# Nanobody substitutions at the interface with CutA

The target was the cation tolerance protein CutA from unclassified Theionarchaea.

Target sequence: MTCGSKEEADTIAKTLLEHRLIACANIFPVSSVYIWKGTVEESQEYSAFMKTEKGKVTSVIEEVKRLHSYEVPDIVEIPLGEGFEPFFQWISEVVQ

Starting nanobody (VHH), numbered sequentially along the chain: QVQLVETGGGLVQAGGSLRLSCAASGSTSSLKLVGWFRQAPGKEREFVATIILRIGVTYYADSVKGRFTISRDNGKNMVYLQMHSLKPEDTAIYYCAAAHGAPRIEHYEYDYWGQGTQVTVSS

Structure prediction before any mutation:
Amino acid sequence: MTCGSKEEADTIAKTLLEHRLIACANIFPVSSVYIWKGTVEESQEYSAFMKTEKGKVTSVIEEVKRLHSYEVPDIVEIPLGEGFEPFFQWISEVVQ
Amino acid sequence: QVQLVETGGGLVQAGGSLRLSCAASGSTSSLKLVGWFRQAPGKEREFVATIILRIGVTYYADSVKGRFTISRDNGKNMVYLQMHSLKPEDTAIYYCAAAHGAPRIEHYEYDYWGQGTQVTVSS
Repeated sequence: MTCGSKEEADTIAKTLLEHRLIACANIFPVSSVYIWKGTVEESQEYSAFMKTEKGKVTSVIEEVKRLHSYEVPDIVEIPLGEGFEPFFQWISEVVQ
Repeated sequence: QVQLVETGGGLVQAGGSLRLSCAASGSTSSLKLVGWFRQAPGKEREFVATIILRIGVTYYADSVKGRFTISRDNGKNMVYLQMHSLKPEDTAIYYCAAAHGAPRIEHYEYDYWGQGTQVTVSS
């Protein structure tokens, strides 16, 4: 998920945490480059990696869509492969 | 079908304050953003400030940060622009604008626009 400001990213992530839709979020600044009306533009944005389980993904997408300022926010799932099992178990426990 | 009506413009001395109001009516429940833009004579319309209605997060142009404050009253479908420390270069027609979402916050492609209210700052 990418937002136009840290405040927006923080507020959306905290709302998802409060609703137990995610276990944590990692928020970091990015330099974005993209095409806008046929030209390459650049802007400073904030991205978030949000950790959750597969069963929550649809609810996360719907909630981010509701809260986000962008008409078409970049909400995508990244399925995880192998990992540290206690971390996966912790995620599952938090989003119950 | 959203209608936006600005009020509160006028003449003020440099260093003074004004509060602009934007009343939204019609099908307002799906709006995400309400913001303010301004256009000085002979210049392009420029972004001033916007607020994400549901979460209250605000965005400001660098030229107004620390001097202007955007706020909302969702129960009254009102958005306000409180302006302090006004400068002659703040003289412009101020437009309220609303959107169901924006490609980026600072782009001029808001869905609905008000008629504008004149703000004149004398030196």

All structures and outcomes here were predicted by computation, and none was measured in an experiment.

## CDR2 and the Lys37 contact

I52N, in CDR2, against the starting design: the predicted advantage in binding went to the variant. The binder's Ile52 had packed against the target's Glu8 and Ser69, whereas Asn52 formed hydrogen bonds to Ser69 and the backbone of Leu67. An amide probably suited these polar groups better than a hydrocarbon did. Elsewhere on the binder, Ile55 picked up packing against Glu8, Arg54 stopped packing against the target's Arg66, and His107 lost a hydrogen bond to the target's Trp36. This variant became the template, the design on which further substitutions were made.

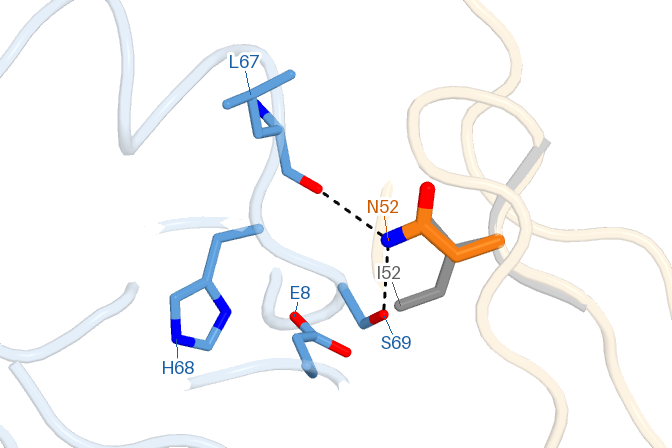
I52N beside the target's Glu8, Leu67 and Ser69, with the old side chain in gray, the new one in orange and target residues in blue. Throughout, dashed lines are the polar contacts of just the one model drawn; only those that persist from model to model count as bonds in the text.

Relative to the template, E109D in CDR3 was predicted to bind about the same. Like glutamate, the shorter aspartate lay against the target's Trp36 and formed a salt bridge with its Lys37. The site apparently accommodated either length of acid, and the template kept Glu109.

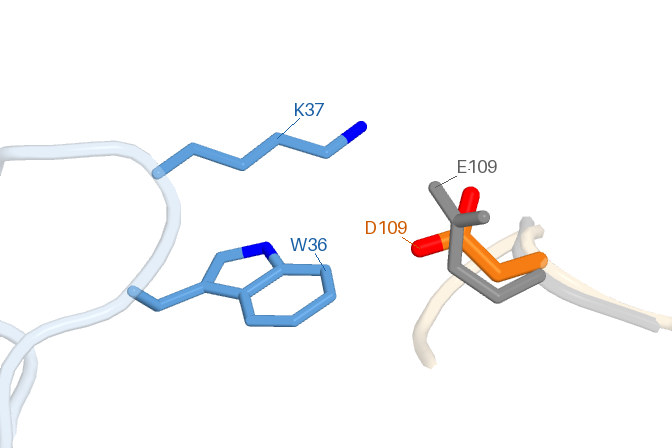
E109D with the target's Trp36 and Lys37.

For N52T, back in CDR2, the computed verdict was strongly detrimental. Threonine made neither of the asparagine's hydrogen bonds and only grazed the target's Ser69. The binder's Leu33, Arg54 and Ile55 also lost their packing against Ser69, Leu67 and Glu8 respectively, although His107 regained its bond to Trp36. Polarity alone was evidently not enough, and the reach and geometry of the amide seemed to matter. Asn52 stayed.

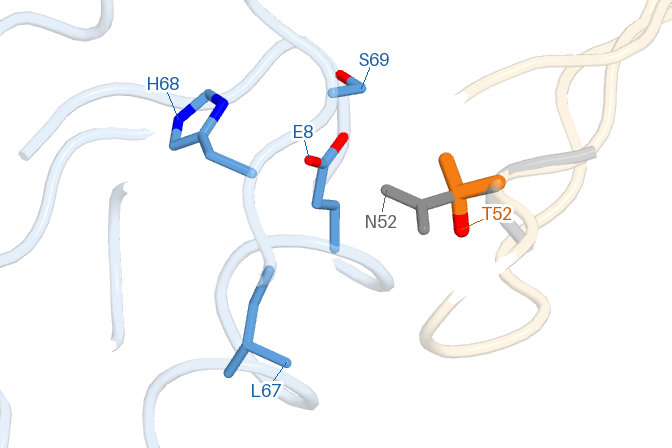
N52T with the target's Glu8, Leu67, His68 and Ser69.

Under Y59I, also in CDR2, predicted binding was worse. The binder's Tyr59 had rested on the target's loop residues Gly4 and Ser5 while hydrogen bonding to Ser5 and Glu8. Isoleucine, with no ring or hydroxyl, kept only the packing on Ser5. A new hydrogen bond from the binder's Asn52 to Glu8 apparently did not make up the loss, and tyrosine was retained.

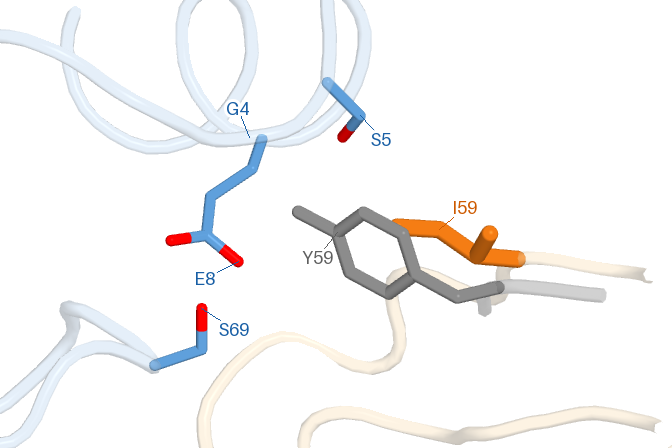
Y59I with the target's Gly4, Ser5 and Glu8.

Between the CDR2 substitution I55T and the template, the predictions favored the template. Ile55 had bridged two helical stretches of the target, touching Glu8 and Thr11 on one and Leu67 on the other. Threonine kept the last two contacts but lost Glu8. Being smaller and more polar, it probably filled this partly hydrophobic spot less well, and it was not adopted.

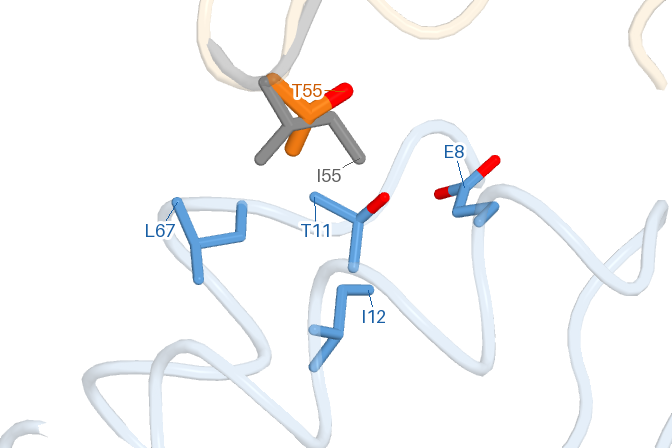
I55T among the target's Glu8, Thr11, Ile12 and Leu67.

## Around the Ser69 loop, Trp36 and the Glu8 helix

Compared with the template, G101D in CDR3 was expected to bind far worse. The binder's Gly101 had only brushed the target's loop of Ser69, Tyr70 and Glu71, and with aspartate there the complex could not be placed reliably. The next binder residue, Ala102, made backbone-to-backbone hydrogen bonds with Ser69 and Glu71, so a side chain at 101 may have obstructed that close approach or altered the shape of CDR3. Glycine remained.

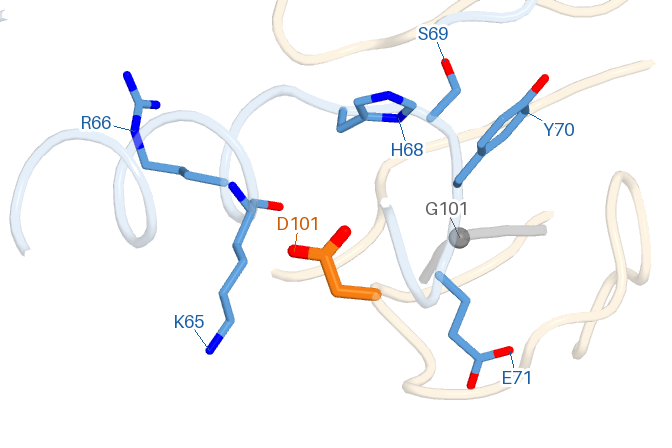
G101D laid onto the earlier design's pose, near the target's Ser69, Tyr70 and Glu71.

H107R, further along CDR3, was judged inconsequential for predicted binding. His107 had packed against the target's Trp36 and hydrogen bonded to its Glu41. Arginine kept the packing, formed a salt bridge with Glu41 and added a hydrogen bond to the target's Tyr34. The richer contacts brought no clear gain, perhaps because ordering a long, flexible side chain has its own cost. The template was unchanged.

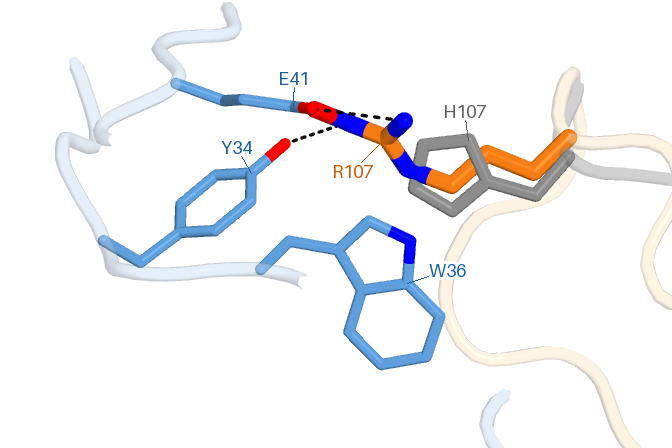
H107R with the target's Tyr34, Trp36 and Glu41.

With Y59H in CDR2, modelled binding was weaker. Histidine held no consistent contact with the target, giving up all of the tyrosine's interactions with Gly4, Ser5 and Glu8, and the binder's Leu33 came away from Ser69. Taken with the isoleucine variant, this suggested that the position needed the tyrosine's full length, with a hydrogen-bonding group at its tip. Tyr59 was kept again.

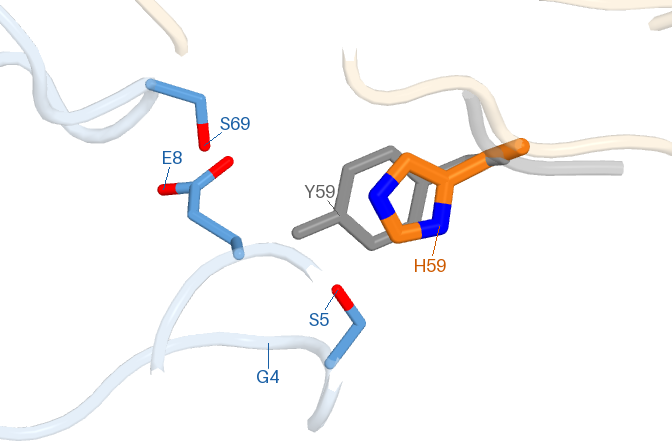
Y59H with the target's Gly4, Ser5, Glu8 and Ser69.

V57F, in CDR2, against the template: a large predicted advantage to the template. The binder's Val57 had sat against Glu7 and Glu8 on a target helix, while the phenylalanine variant gave no dependable binding arrangement. The likely cause was a ring too large for the space between CDR2 and the helix, so valine stayed.

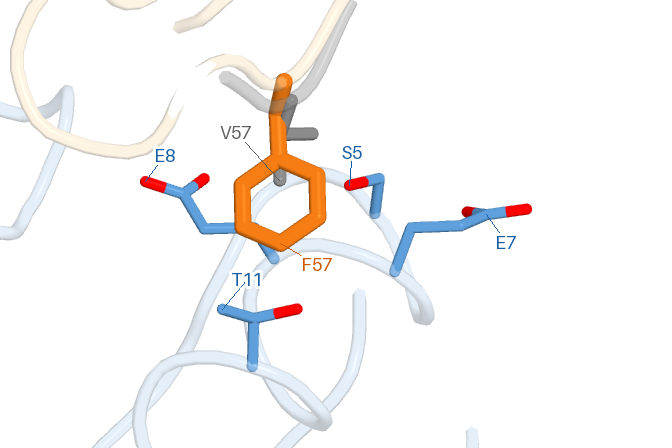
V57F beside the target's Glu7, Glu8 and Thr11.

Relative to the template, K32L in CDR1 was predicted to bind worse. The binder's Lys32 had hydrogen bonded to the backbone of the target's Lys65 and His68, at the end of a helix, where exposed carbonyls generally welcome a positive donor. Leucine could offer no such bonds and packed against Ser69 instead. The binder's Arg54 also lost its packing on Leu67, as did Glu109 on Trp36. Lysine was retained.

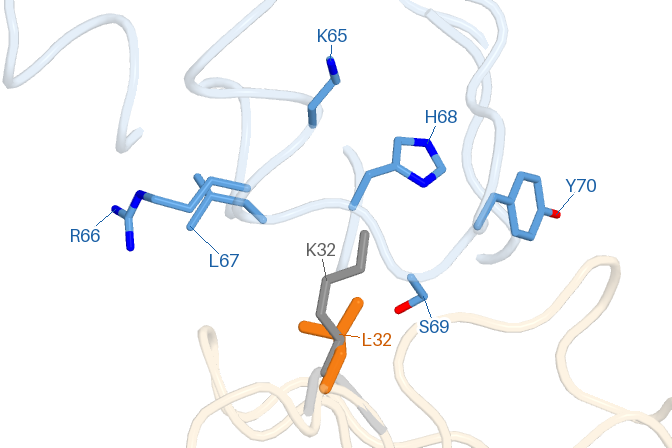
K32L with the target's Lys65, His68, Ser69 and Tyr70.

The computed verdict on V57Y, in CDR2, was strongly detrimental. In place of the valine's packing on the target's Glu7 and Glu8, there was again no trustworthy model of the complex. A hydroxyl that might have bonded to those glutamates did not rescue the ring, which pointed to bulk as the problem with both aromatics. The template kept Val57.

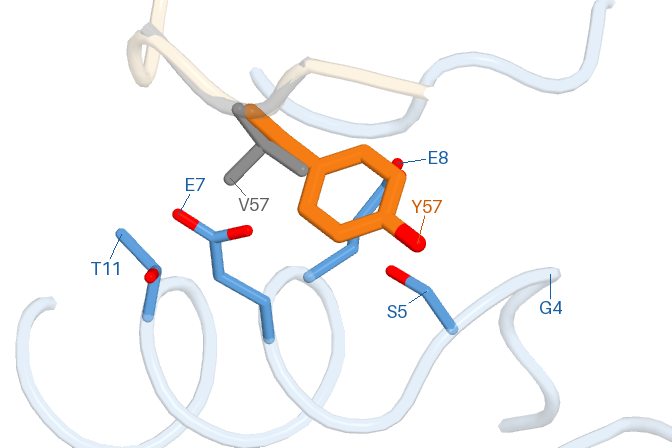
V57Y laid onto the earlier design's pose, beside the target's Ser5, Glu7, Glu8 and Thr11.

## Charged contacts and the CDR3 backbone

Under E109Q in CDR3, predicted binding was essentially unaffected. Glutamine still lay against the target's Trp36 but lacked the salt bridge to Lys37. Since both acids and the neutral amide performed alike, that charge pair probably contributed little, as is common for salt bridges exposed to water. Glu109 was left in place.

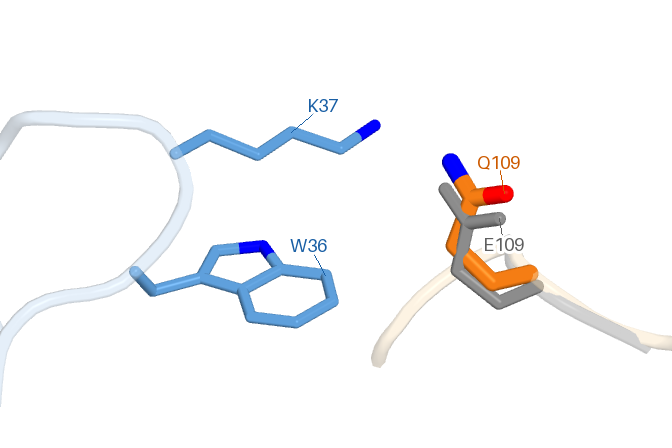
E109Q with the target's Trp36 and Lys37.

R54P in CDR2, set against the template, came out as a predicted tie. The binder's Arg54 had packed on the target's Leu67 while holding its positive charge near the target's Arg66. Proline preserved the packing and removed the like-charge pairing. Either the repulsion was mild or its relief was offset by proline's constraint on the loop; the contacts could not distinguish the two. Arginine stayed.

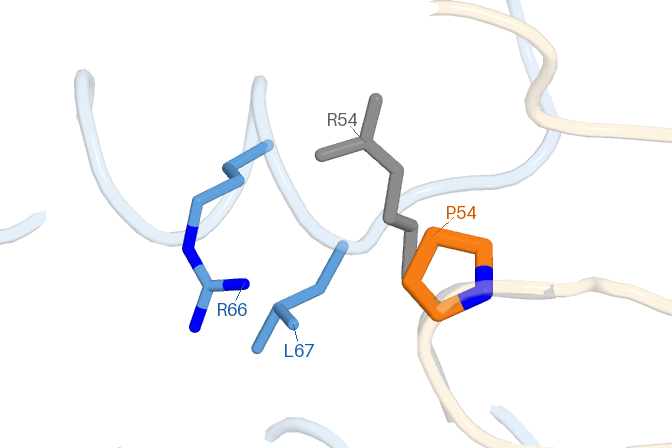
R54P with the target's Arg66 and Leu67.

Compared with the template, G101Y in CDR3 was expected to bind much more weakly. Where glycine had skimmed the target's Ser69, Tyr70 and Glu71, tyrosine left the nanobody without a well-defined placement. A small acid and a large neutral ring had now fared alike, so charge was unlikely to be the whole explanation. The position more probably required glycine's lack of a side chain or its backbone freedom, and Gly101 was kept.

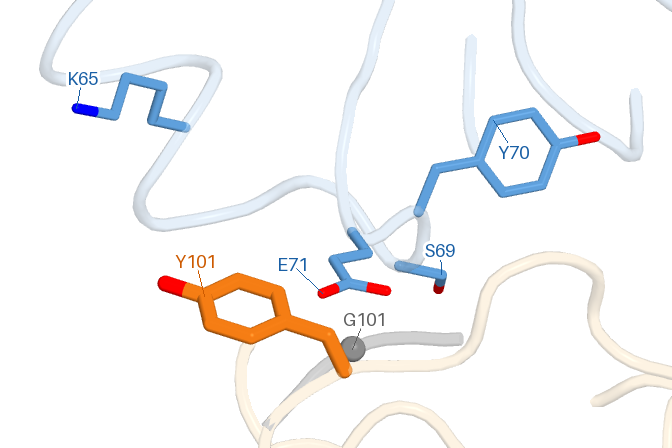
G101Y near the target's Lys65, Ser69, Tyr70 and Glu71.

## The Tyr34 and Trp36 surface, and CDR1

For R104F in CDR3, the predicted effect was inconsequential. The binder's Arg104 had packed against the target's Tyr34 and Tyr70 and formed a salt bridge with Glu45. Phenylalanine exchanged all of this for packing on Trp36, and the binder's His107 gained a hydrogen bond to that same tryptophan. The two sets of contacts appeared to be of similar worth, and the template retained arginine.

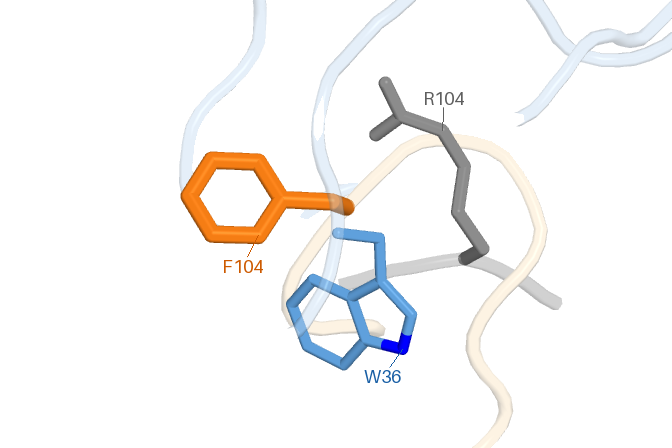
R104F beside the target's Trp36, with the old binder laid onto the new pose.

With Y108D in CDR3, modelled binding was better. Neither tyrosine nor aspartate at this binder position made lasting contact with the target, so direct contacts did not explain the result. The neighboring His107 gained a hydrogen bond to the target's Trp36, but that bond had also appeared in variants that did not improve. An indirect effect on the loop's shape or charge was possible. The variant became the template, carrying Asn52 and Asp108.

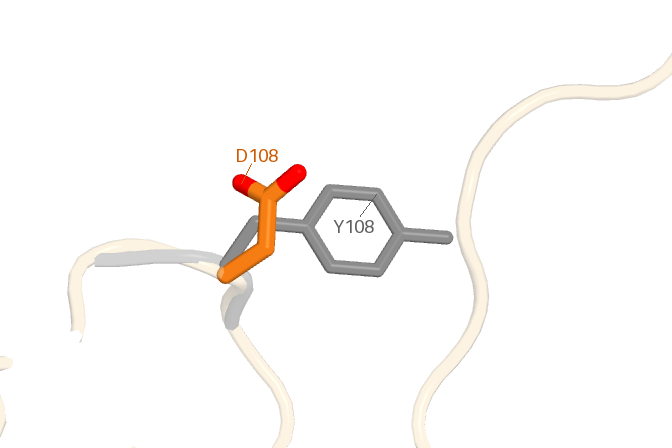
Y108D, with no target residue close enough to be drawn.

L33F, in CDR1, against the new template: the predicted advantage lay heavily with the template. The binder's Leu33 had packed against the target's Ser69, and with phenylalanine the complex no longer had a credible pose. Ser69 also engaged the binder's Asn52 and Ala102, so a larger ring may have crowded a spot where all three CDRs converged. Leucine remained.

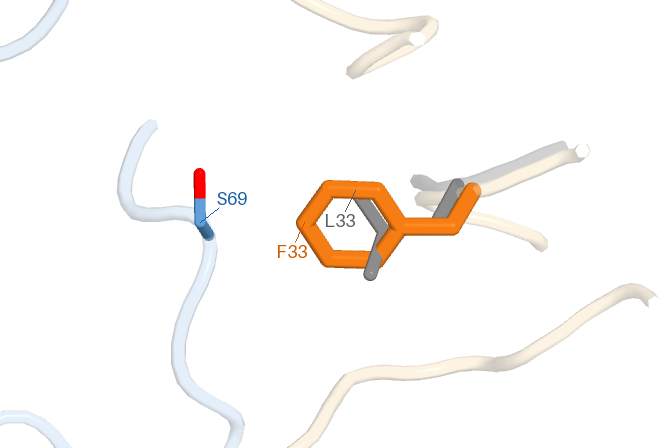
L33F beside the target's Ser69.

Relative to the template, P103F in CDR3 was predicted to bind better. The binder's Pro103 had made only glancing contact with the target's Trp36, Tyr70 and Glu71. Phenylalanine packed against Tyr34 and Trp36, two aromatic residues on a target strand. Covering that surface with a hydrophobic ring apparently outweighed the loss of two hydrogen bonds, from the binder's Arg104 to Tyr70 and from its His107 to Trp36. Phe103 joined Asn52 and Asp108 in the template.

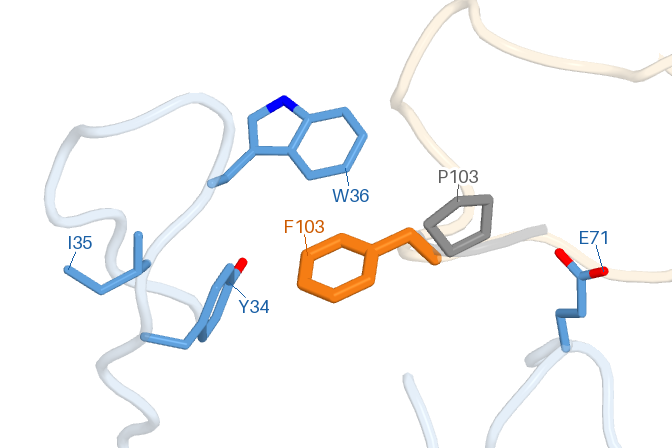
P103F with the target's Tyr34, Trp36 and Glu71.

The computed verdict on R104W, next door in CDR3, was strongly detrimental. Tryptophan packed against the target's Tyr34, Trp36 and Glu45, giving up the arginine's salt bridge to Glu45 and its contact with Tyr70. The binder's Ile105 gained packing on Tyr70 and His107 recovered its bond to Trp36, but Phe103 lost its contact with Tyr34. Losing the salt bridge was unlikely to be the sole cause, since R104F had lost it harmlessly, albeit while position 103 was still proline. More plausibly, the bulky indole competed with Phe103 for the same surface. Arg104 was kept.

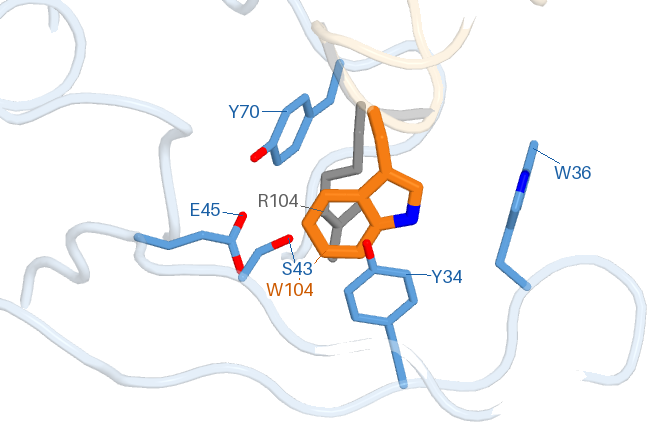
R104W with the target's Tyr34, Trp36, Glu45 and Tyr70.

## The interface as a whole

The best design combined I52N, Y108D and P103F. It was predicted to bind far better than the starting nanobody, with moderate confidence in the modelled interface.

Final sequence: QVQLVETGGGLVQAGGSLRLSCAASGSTSSLKLVGWFRQAPGKEREFVATINLRIGVTYYADSVKGRFTISRDNGKNMVYLQMHSLKPEDTAIYYCAAAHGAFRIEHDEYDYWGQGTQVTVSS

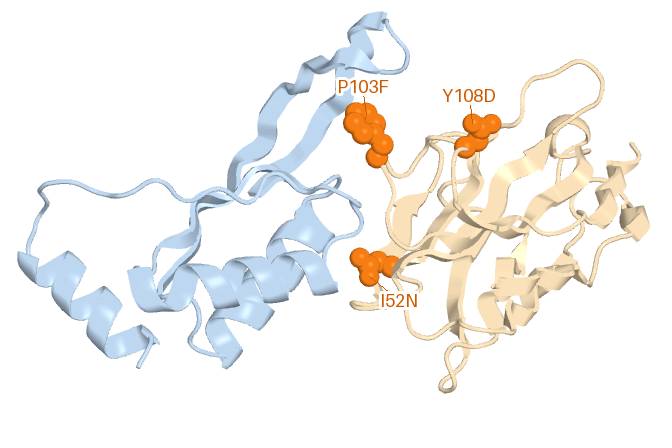
The whole final complex, with the target in pale blue, the binder in pale orange and the side chains that differ from the start as orange spheres.

Around the target's Lys65 to Glu71, the predictions favored precisely placed hydrogen bonds and little added bulk. On the binder, that meant Lys32 and Asn52 as donors to the target backbone, Leu33 against Ser69, and Gly101 beside the backbone pairing made by Ala102. Along the Glu8 helix and the loop before it, they favored hydrophobic Ile55, compact Val57, and Tyr59 for both packing and hydrogen bonds. The target's Tyr34 and Trp36 offered room for a ring, supplied by Phe103, with Arg104 alongside. Asp108 was also favored, for reasons the contacts left unclear.

Charge mattered less than fit at binder positions 54, 107 and 109, where removing a repulsion, adding a salt bridge or deleting one barely moved predicted binding. The predictions argued against replacing Gly101, placing aromatic rings at 33 or 57, putting tryptophan at 104 beside Phe103, shrinking Ile55 to threonine, and giving up the hydrogen bonds of Lys32, Asn52 or Tyr59.